Shaping a nanobody against a Malassezia COX assembly protein

A phenylalanine projects from a helix of the COX assembly mitochondrial protein of Malassezia, and in the starting model two loops of a nanobody meet over its ring. Nothing here was measured in an experiment: the structures and the effects on binding are all computational predictions.

Target sequence: MSSENKSRVMSNREYDRFLKDKKLEAFKRCDPLVQEFVHCSQNRLLSVAWACRQQNRNMFNCLREYMSDEAMAKAEKEYLDKNRPSS

Starting nanobody: QVQLQESGGGLVQAGGSLRLSCAASGRPSDIPLSGWYRQAPGKERELVATIFLFDFTRYADSVRGRFTIARDNAKNTVYLQMNSLNPEDTAVYYCNAFSVNIQKRKSYLYWGQGTQVTVSS

Predicted structure:
Amino acid sequence: MSSENKSRVMSNREYDRFLKDKKLEAFKRCDPLVQEFVHCSQNRLLSVAWACRQQNRNMFNCLREYMSDEAMAKAEKEYLDKNRPSS
Amino acid sequence: QVQLQESGGGLVQAGGSLRLSCAASGRPSDIPLSGWYRQAPGKERELVATIFLFDFTRYADSVRGRFTIARDNAKNTVYLQMNSLNPEDTAVYYCNAFSVNIQKRKSYLYWGQGTQVTVSS
């Protein structure tokens, strides 16, 4: 029996594109917090991790909301449901 | 581990154009956010433009419509095309590159050493 039934997995190229799109969405959603961290860091020579720790934390918390393992698993399922429905 | 090298600065007459380049070397395989900042004498460094990947861009109000940021992934280079320059654009221009690893909770922020742009009237 042919095993060409359509698998609900992405090719490497498709997954790379999906991942890039998800990164773009996350950075767009978190842009104000990313810019606050970059701004905080621009004049720090030695102590960026300490001096900008709150801005760093705020940025990561925002990005993680969209890019955690759980969020990415949900996004992948939604992508496959839309683009490869199993009807 | 990433090194950034700006080039393309110099002296130009008001109304002229310059194109700045920011070449990344080392191991720059995934740097999603890059930007250009500038610092005039006696002022704080300010945002000029940012680009995420190659299509999400942001500009300071003072340069919108005159400056264009673009990325060439094949060359690991980010460009700033500056048109209709005026003396207020005179500054040292710095590029940066920013990446994050969510799983390791690490951020990577690199700055170039700057290139001087001088616009004479």
């Amino acid at each position: 029996m042919s095993s060409e039934n359509k698998s609900r997995v992405m090719s490497n190229r498709e997954y790379d594109r999906f991942l890039k799109d998800k990164k773009l969405e996350a950075f767009k959603r978190c842009d104000p917090l990313v810019q606050e961290f970059v701004h905080c860091s621009q004049n720090r020579l030695l102590s960026v991790a300490w001096a900008c720790r709150q801005q760093n934390r705020n940025m990561f918390n925002c990005l993680r909301e969209y890019m955690s393992d759980e969020a990415m698993a949900k996004a992948e399922k939604e992508y496959l449901d839309k683009n490869r429905p199993s009807s | 581990q990433v090194q950034l090298q700006e080039s393309g600065g110099g002296l130009v007459q008001a109304g002229g154009s310059l194109r700045l380049s920011c070449a990344a070397s080392g191991r720059p395989s995934d740097i999603p956010l890059s930007g250009w900042y500038r610092q005039a004498p006696g002022k704080e460094r300010e945002l000029v433009a940012t680009i995420f990947l190659f299509d999400f861009t942001r500009y300071a109000d003072s340069v919108r419509g005159r400056f264009t940021i673009a990325r060439d992934n094949a060359k690991n280079t980010v460009y700033l095309q500056m048109n209709s320059l005026n003396p207020e654009d005179t500054a040292v221009y710095y590029c940066n590159a920013f990446s994050v690893n969510i799983q390791k909770r690490k951020s990577y922020l690199y700055w170039g050493q700057g290139t001087q742009v001088t616009v004479s009237s």

Numbering runs sequentially along each chain, not by an antibody scheme. The phenylalanine is target Phe27, part of a hydrophobic surface with Val34, Phe37, Met59, Phe60 and Leu63. The binder covers that surface with Phe98, Val100 and Ile102 of its CDR3 loop, while its Asp30 and Arg58 form salt bridges with target Lys23 and Asp31, respectively. Each round makes replacements in the incumbent, the best binder so far.

Round 1. With valine in place of Phe56 and isoleucine in place of Asn101, would the complex be more or less stable?

Result: About equally stable, by prediction, so the incumbent stays. In CDR2, Phe56 lies against target Leu24 and Lys28, whereas valine finds no steady partner. CDR3 position 101 grazes target Phe60 either way. Other contacts rearrange, which may offset the lost ring.

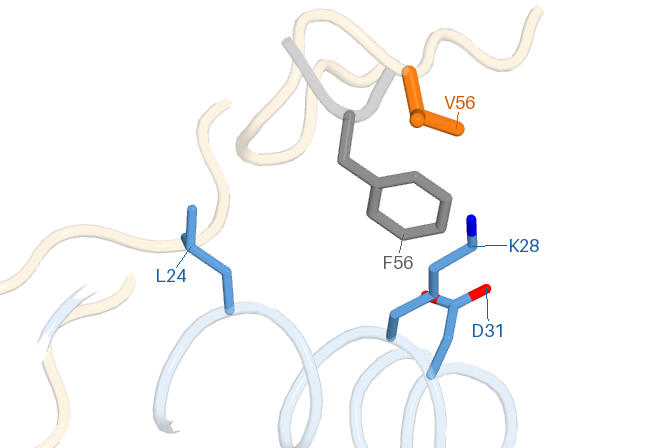
Valine (orange) in place of Phe56 (gray), with target Leu24, Lys28 and Asp31 in blue. These views use one predicted model apiece and draw its polar contacts as dashes; only those that persist from model to model count as bonds in the text.

Round 2. Does glutamate in place of both Phe52 and Asp55 compromise binding?

Result: No, predicted binding is intact, and the incumbent remains. CDR2 position 52 gives up target Lys23, Leu24 and Phe27 and brings a negative charge near target Asp31, while position 55 loses a faint touch on Leu24. This looks unfavorable, but new contacts from binder Leu33 and Phe98 to target Val38 may compensate.

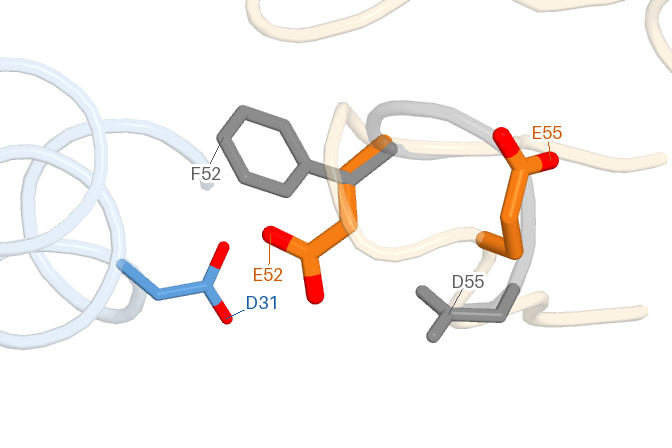
Glutamates in place of Phe52 and Asp55, with target Asp31 and the old binder laid onto the new pose.

Round 3. Do glycine in place of Ile102 and glutamate in place of Ser107 make the association less stable?

Result: Yes, the modelled association is less stable, and both are dropped. In the incumbent's CDR3, Ile102 nestles among target Phe60, Leu63, Arg64 and Met67, and Ser107 hydrogen-bonds to target Asn56 beside Phe37 and Phe60. The variant cannot be placed reliably. Losing a hydrophobic side chain or pushing a charge toward aromatic rings could each be responsible.

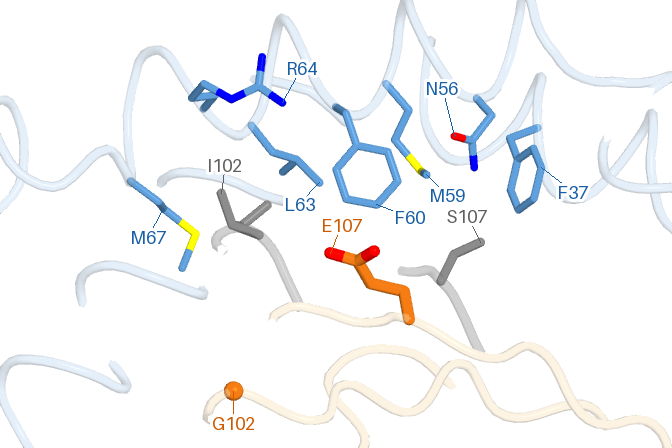
Glycine in place of Ile102 and glutamate in place of Ser107, laid onto the earlier pose near target Phe37, Asn56, Phe60 and Leu63.

Round 4. Are tyrosine in place of Arg58 and phenylalanine in place of Ile102 likely to hurt the interaction?

Result: Yes, they are predicted to hurt it, so neither is kept. The variant has no trustworthy pose to inspect. Tyrosine cannot preserve the CDR2 salt bridge to target Asp31, and a rigid ring may fit poorly where isoleucine sits, but the two effects cannot be separated.

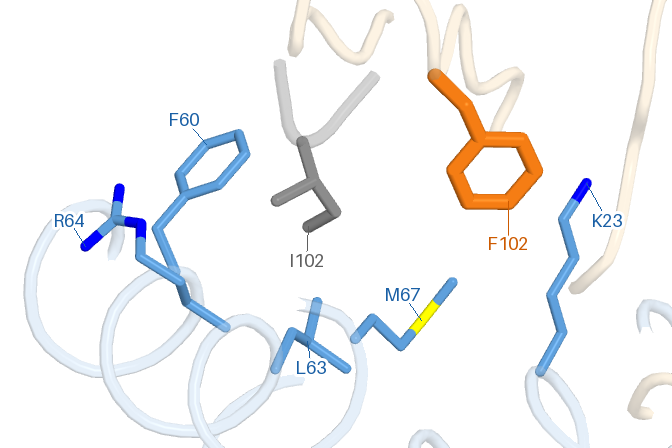
Phenylalanine in place of Ile102, laid onto the earlier pose near target Phe60, Leu63, Arg64 and Met67.

Round 5. If the binder had isoleucine in place of Leu53 and glutamate in place of Asp55, would the complex gain or lose stability?

Result: Computed stability is about equal, and the incumbent holds. CDR2 position 53 trades target Lys20 for Phe27, and position 55 again lets go of Leu24. This edge of the loop seems tolerant of conservative changes.

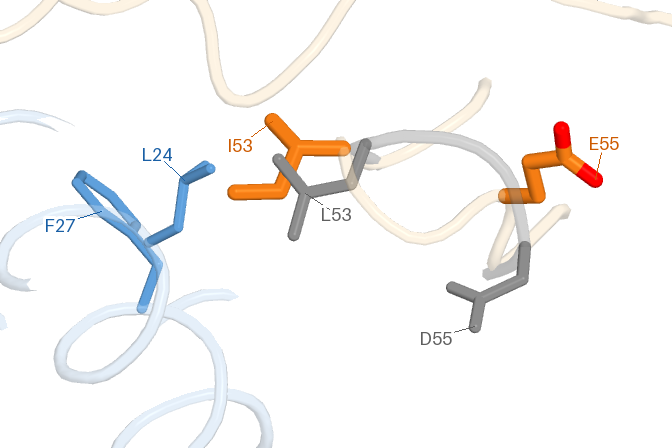
Isoleucine in place of Leu53 and glutamate in place of Asp55, with target Leu24 and Phe27 and the old binder laid onto the new pose.

Round 6. Is binding compromised by serine in place of Asn96 and glutamine in place of Val100?

Result: Yes, predicted binding is compromised, and the pair is discarded. Asn96, at the base of CDR3, only brushes target Val38, but Val100 sits among target Phe27, Phe60 and Leu63. A polar amide plausibly suits that oily patch poorly, though the variant's placement is uncertain and serine may contribute.

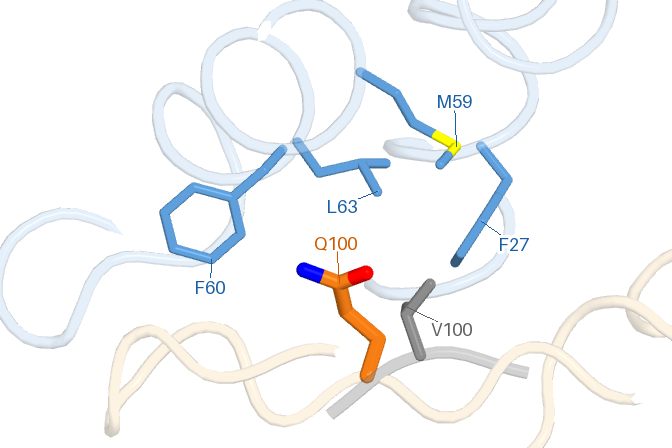
Glutamine in place of Val100, with target Phe27, Met59, Phe60 and Leu63.

Round 7. Do threonine in place of Pro28 and phenylalanine in place of Leu109 destabilize the association?

Result: No, it is predicted to become far more stable, and this design becomes the incumbent. In CDR3, Leu109 hardly reaches target Ser41, whereas the larger ring rests against it. The pose shifts: binder Leu33 meets target Val38, framework Tyr37 hydrogen-bonds to target Gln42, and binder Phe52 leaves target Lys23 and Leu24. Position 28 has no steady contact before or after, but removing proline could reshape CDR1, so the credit belongs to the pair.

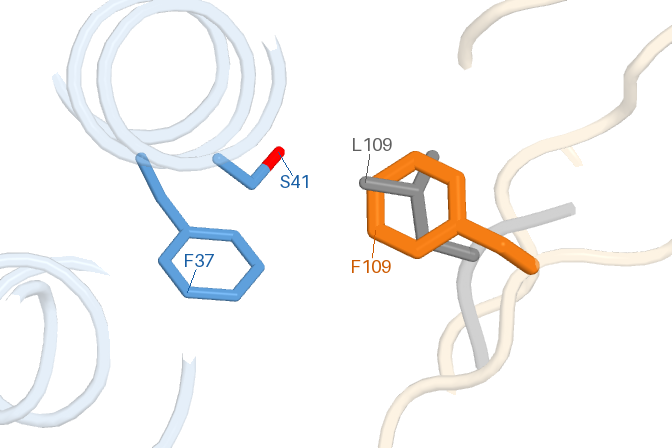
Phenylalanine in place of Leu109, with target Phe37 and Ser41.

Round 8. Would you expect alanine in place of Pro32 to hurt the interaction?

Result: Yes, the prediction is that it hurts, and proline stays. Both residues touch target Phe27 from CDR1, and binder Ser107 even regains its hydrogen bond to target Asn56. The contacts do not explain the decline.

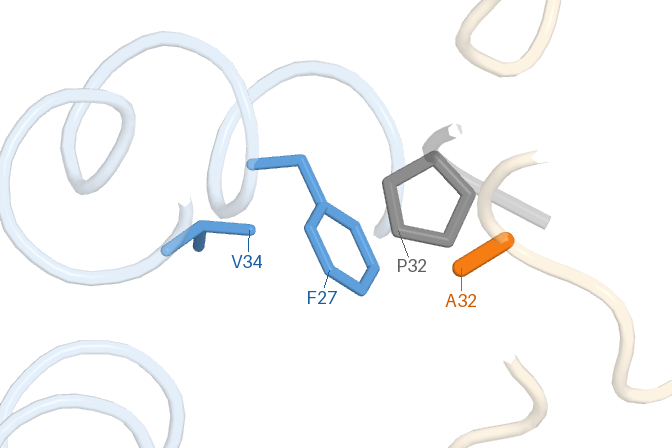
Alanine in place of Pro32, with target Phe27 and Val34.

Round 9. With leucine in place of Val100, would the complex be more or less stable?

Result: Less stable in the model, so valine stays. Leucine keeps target Phe27 and Phe60 and adds Met59, yet more contact is no better. Since the glutamine variant also fares worse, this spot may prefer a compact, beta-branched side chain.

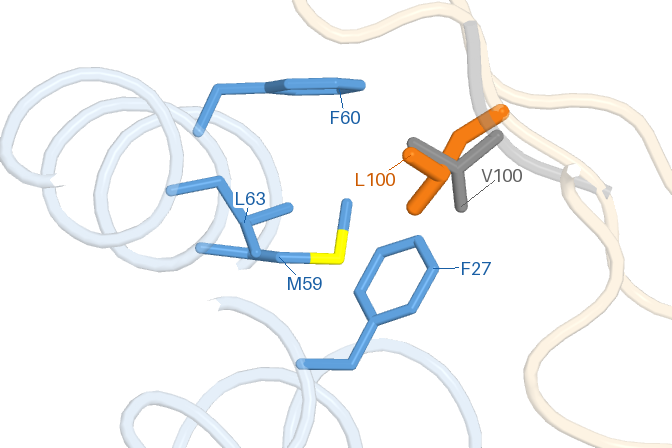
Leucine in place of Val100, with target Phe27, Met59, Phe60 and Leu63.

Round 10. Do aspartate in place of Leu33 and isoleucine in place of Phe109 compromise binding?

Result: Yes, predicted binding is severely compromised, and both are rejected. In the incumbent, CDR1 Leu33 covers target Val38 and Phe109 leans on target Ser41. No dependable pose emerges for the variant. A charge facing valine, the missing ring, or both may undo the grip on this stretch of helix.

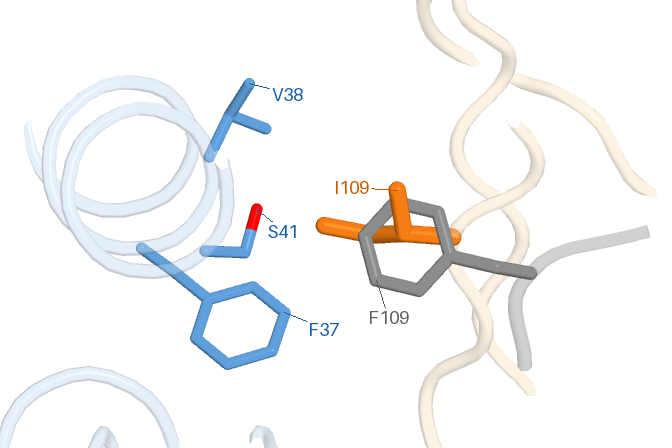
Isoleucine in place of Phe109, with target Phe37, Val38 and Ser41.

Round 11. Does arginine in place of Phe52 make the association less stable?

Result: No, the computed association is more stable, and arginine joins the incumbent. In the shifted pose, Phe52 lies along target Gln35. Arginine preserves that contact and adds a salt bridge to target Asp31, the likely source of the gain.

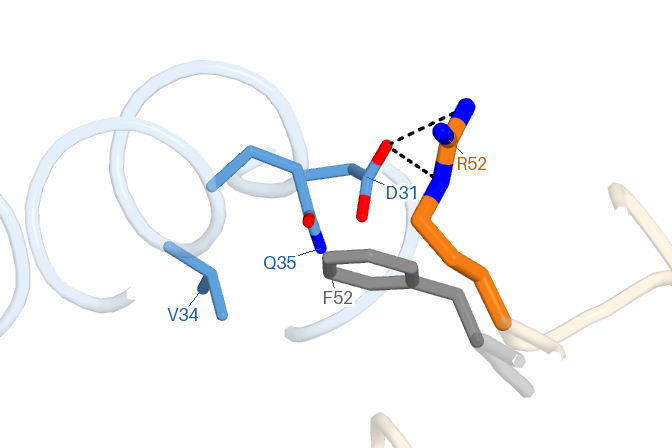
Arginine in place of Phe52, with target Asp31, Val34 and Gln35.

Round 12. Are serine in place of Leu53 and arginine in place of Lys106 likely to harm the interaction?

Result: No, they are predicted to help, and both carry forward. Leu53 presses on target Leu24 and Phe27, which serine only skims, and binder Phe54 moves from target Leu24 to Asp31. CDR3 position 106 grazes target Phe60 as before. A smaller residue may let CDR2 settle differently, but neither replacement is tested alone.

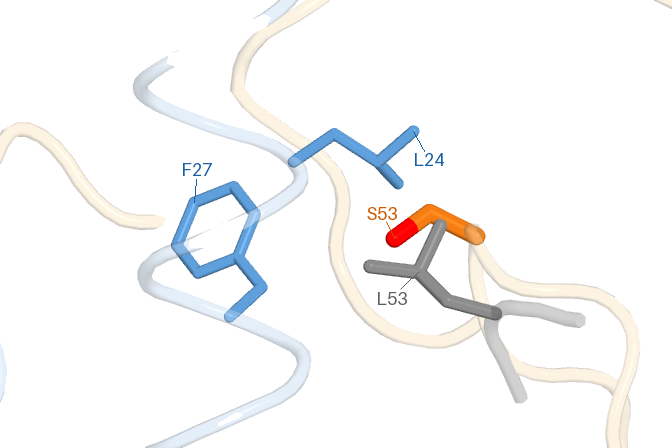
Serine in place of Leu53, with target Leu24 and Phe27.

Round 13. Would methionine in place of Pro32 and threonine in place of Phe109 leave the complex more or less stable?

Result: Less stable, by prediction, so the incumbent stands. Methionine keeps target Phe27 and reaches Val34, but threonine loses the ring's hold on target Val38 and Ser41. That loss is a plausible cause, although removing proline may also cost something.

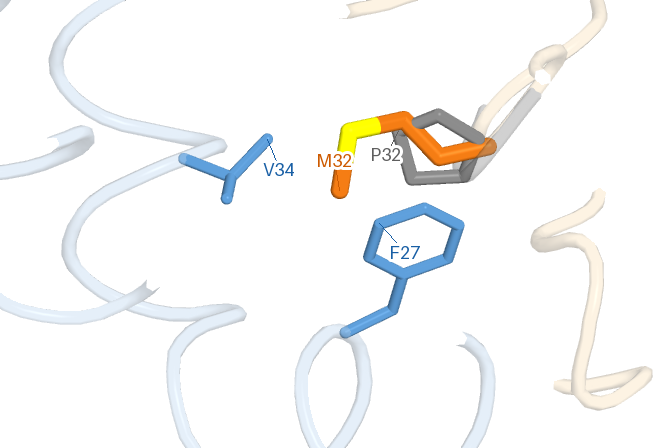
Methionine in place of Pro32, with target Phe27 and Val34.

Round 14. Does aspartate in place of both Ser29 and Asn101 compromise binding?

Result: No, modelled binding is intact but no better, so neither is adopted. CDR1 position 29 stays against target Lys20 and gains a salt bridge to Lys23, while position 101 still just brushes target Phe60. An ion pair at the rim competes with water and may add little.

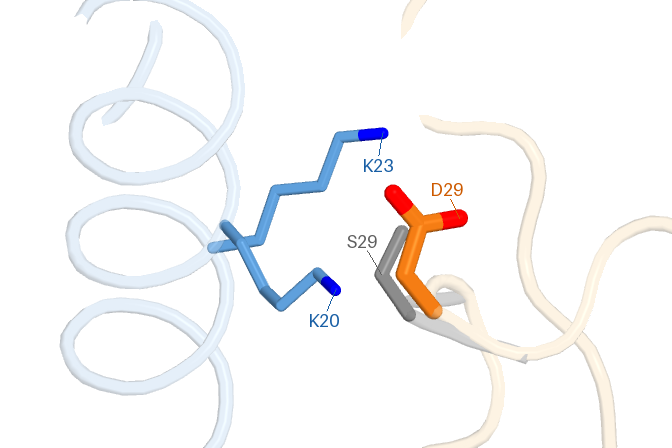
Aspartate in place of Ser29, with target Lys20 and Lys23.

Round 15. Do asparagine in place of Asp30 and alanine in place of Pro32 weaken the association?

Result: No, predicted stability is about the same, and the incumbent is unchanged. The salt bridge to target Lys23 becomes a hydrogen bond, and alanine still touches target Phe27. The same alanine is harmful in round 8, so its effect apparently depends on the surrounding sequence.

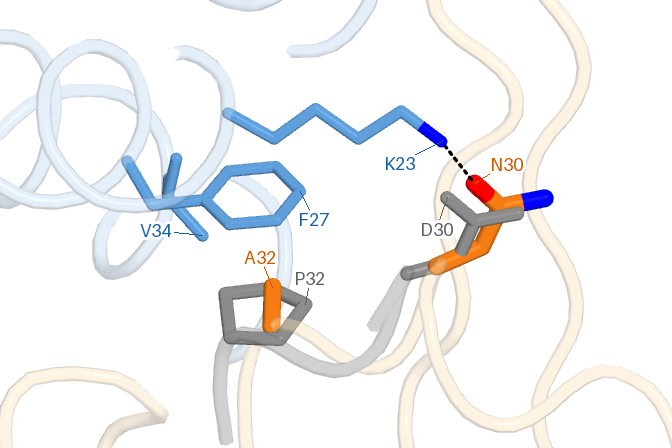
Asparagine in place of Asp30 and alanine in place of Pro32, with target Lys23, Phe27 and Val34.

Round 16. Are aspartate in place of Ser29 and methionine in place of Ser34 likely to hurt the interaction?

Result: No, it is expected to stay about the same, and neither is kept. This time aspartate leaves target Lys20 without forming a salt bridge, while binder Asp30 settles against target Lys23 and Phe27, perhaps compensating. CDR1 position 34 has no steady partner in either form.

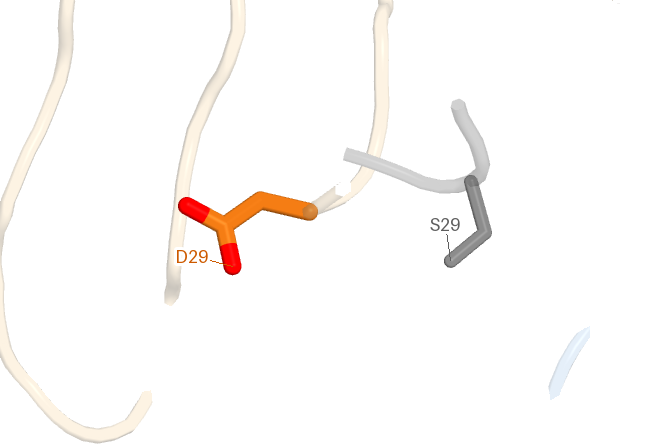
Aspartate in place of Ser29, with the old binder laid onto the new pose.

The best design overall is the incumbent from round 12, carrying Thr28, Arg52, Ser53, Arg106 and Phe109. It is predicted to bind far better than the starting nanobody, with a confidently modelled interface.

Final nanobody: QVQLQESGGGLVQAGGSLRLSCAASGRTSDIPLSGWYRQAPGKERELVATIRSFDFTRYADSVRGRFTIARDNAKNTVYLQMNSLNPEDTAVYYCNAFSVNIQKRRSYFYWGQGTQVTVSS

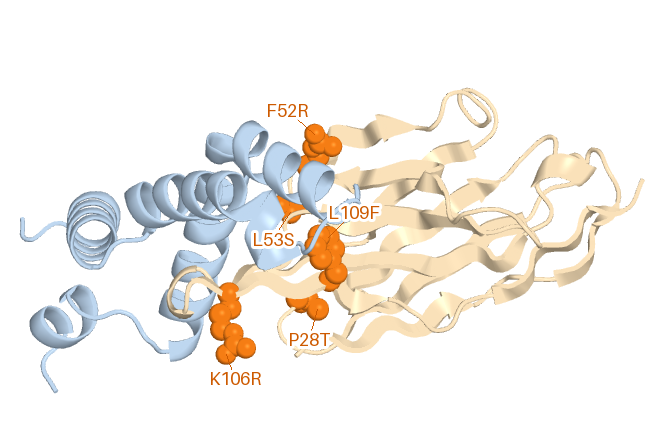
The final complex, with the target pale blue, the binder pale orange and the side chains that differ from the start as orange spheres.

The predictions favor a hydrophobic CDR3 over the target surface around Phe27, Phe37 and Phe60, with binder Phe98, a compact valine at 100 and isoleucine at 102. Along target Val38, Ser41 and Gln42, they favor binder Leu33, an aromatic ring at 109 (introduced with Thr28) and a hydrogen bond from Tyr37. Target Asp31 is well met by arginine at binder position 52, with a small serine next door at 53 (introduced with Arg106). Target Lys23 accepts an acid or an amide at binder position 30, and proline is the safer choice at 32.

The predictions argue against a longer side chain at binder position 100. From paired replacements, they also caution against glycine or a ring at 102, acids at 33 or 107, and giving up the ring at 109. Extra negative charge at rim position 29 brings no predicted gain.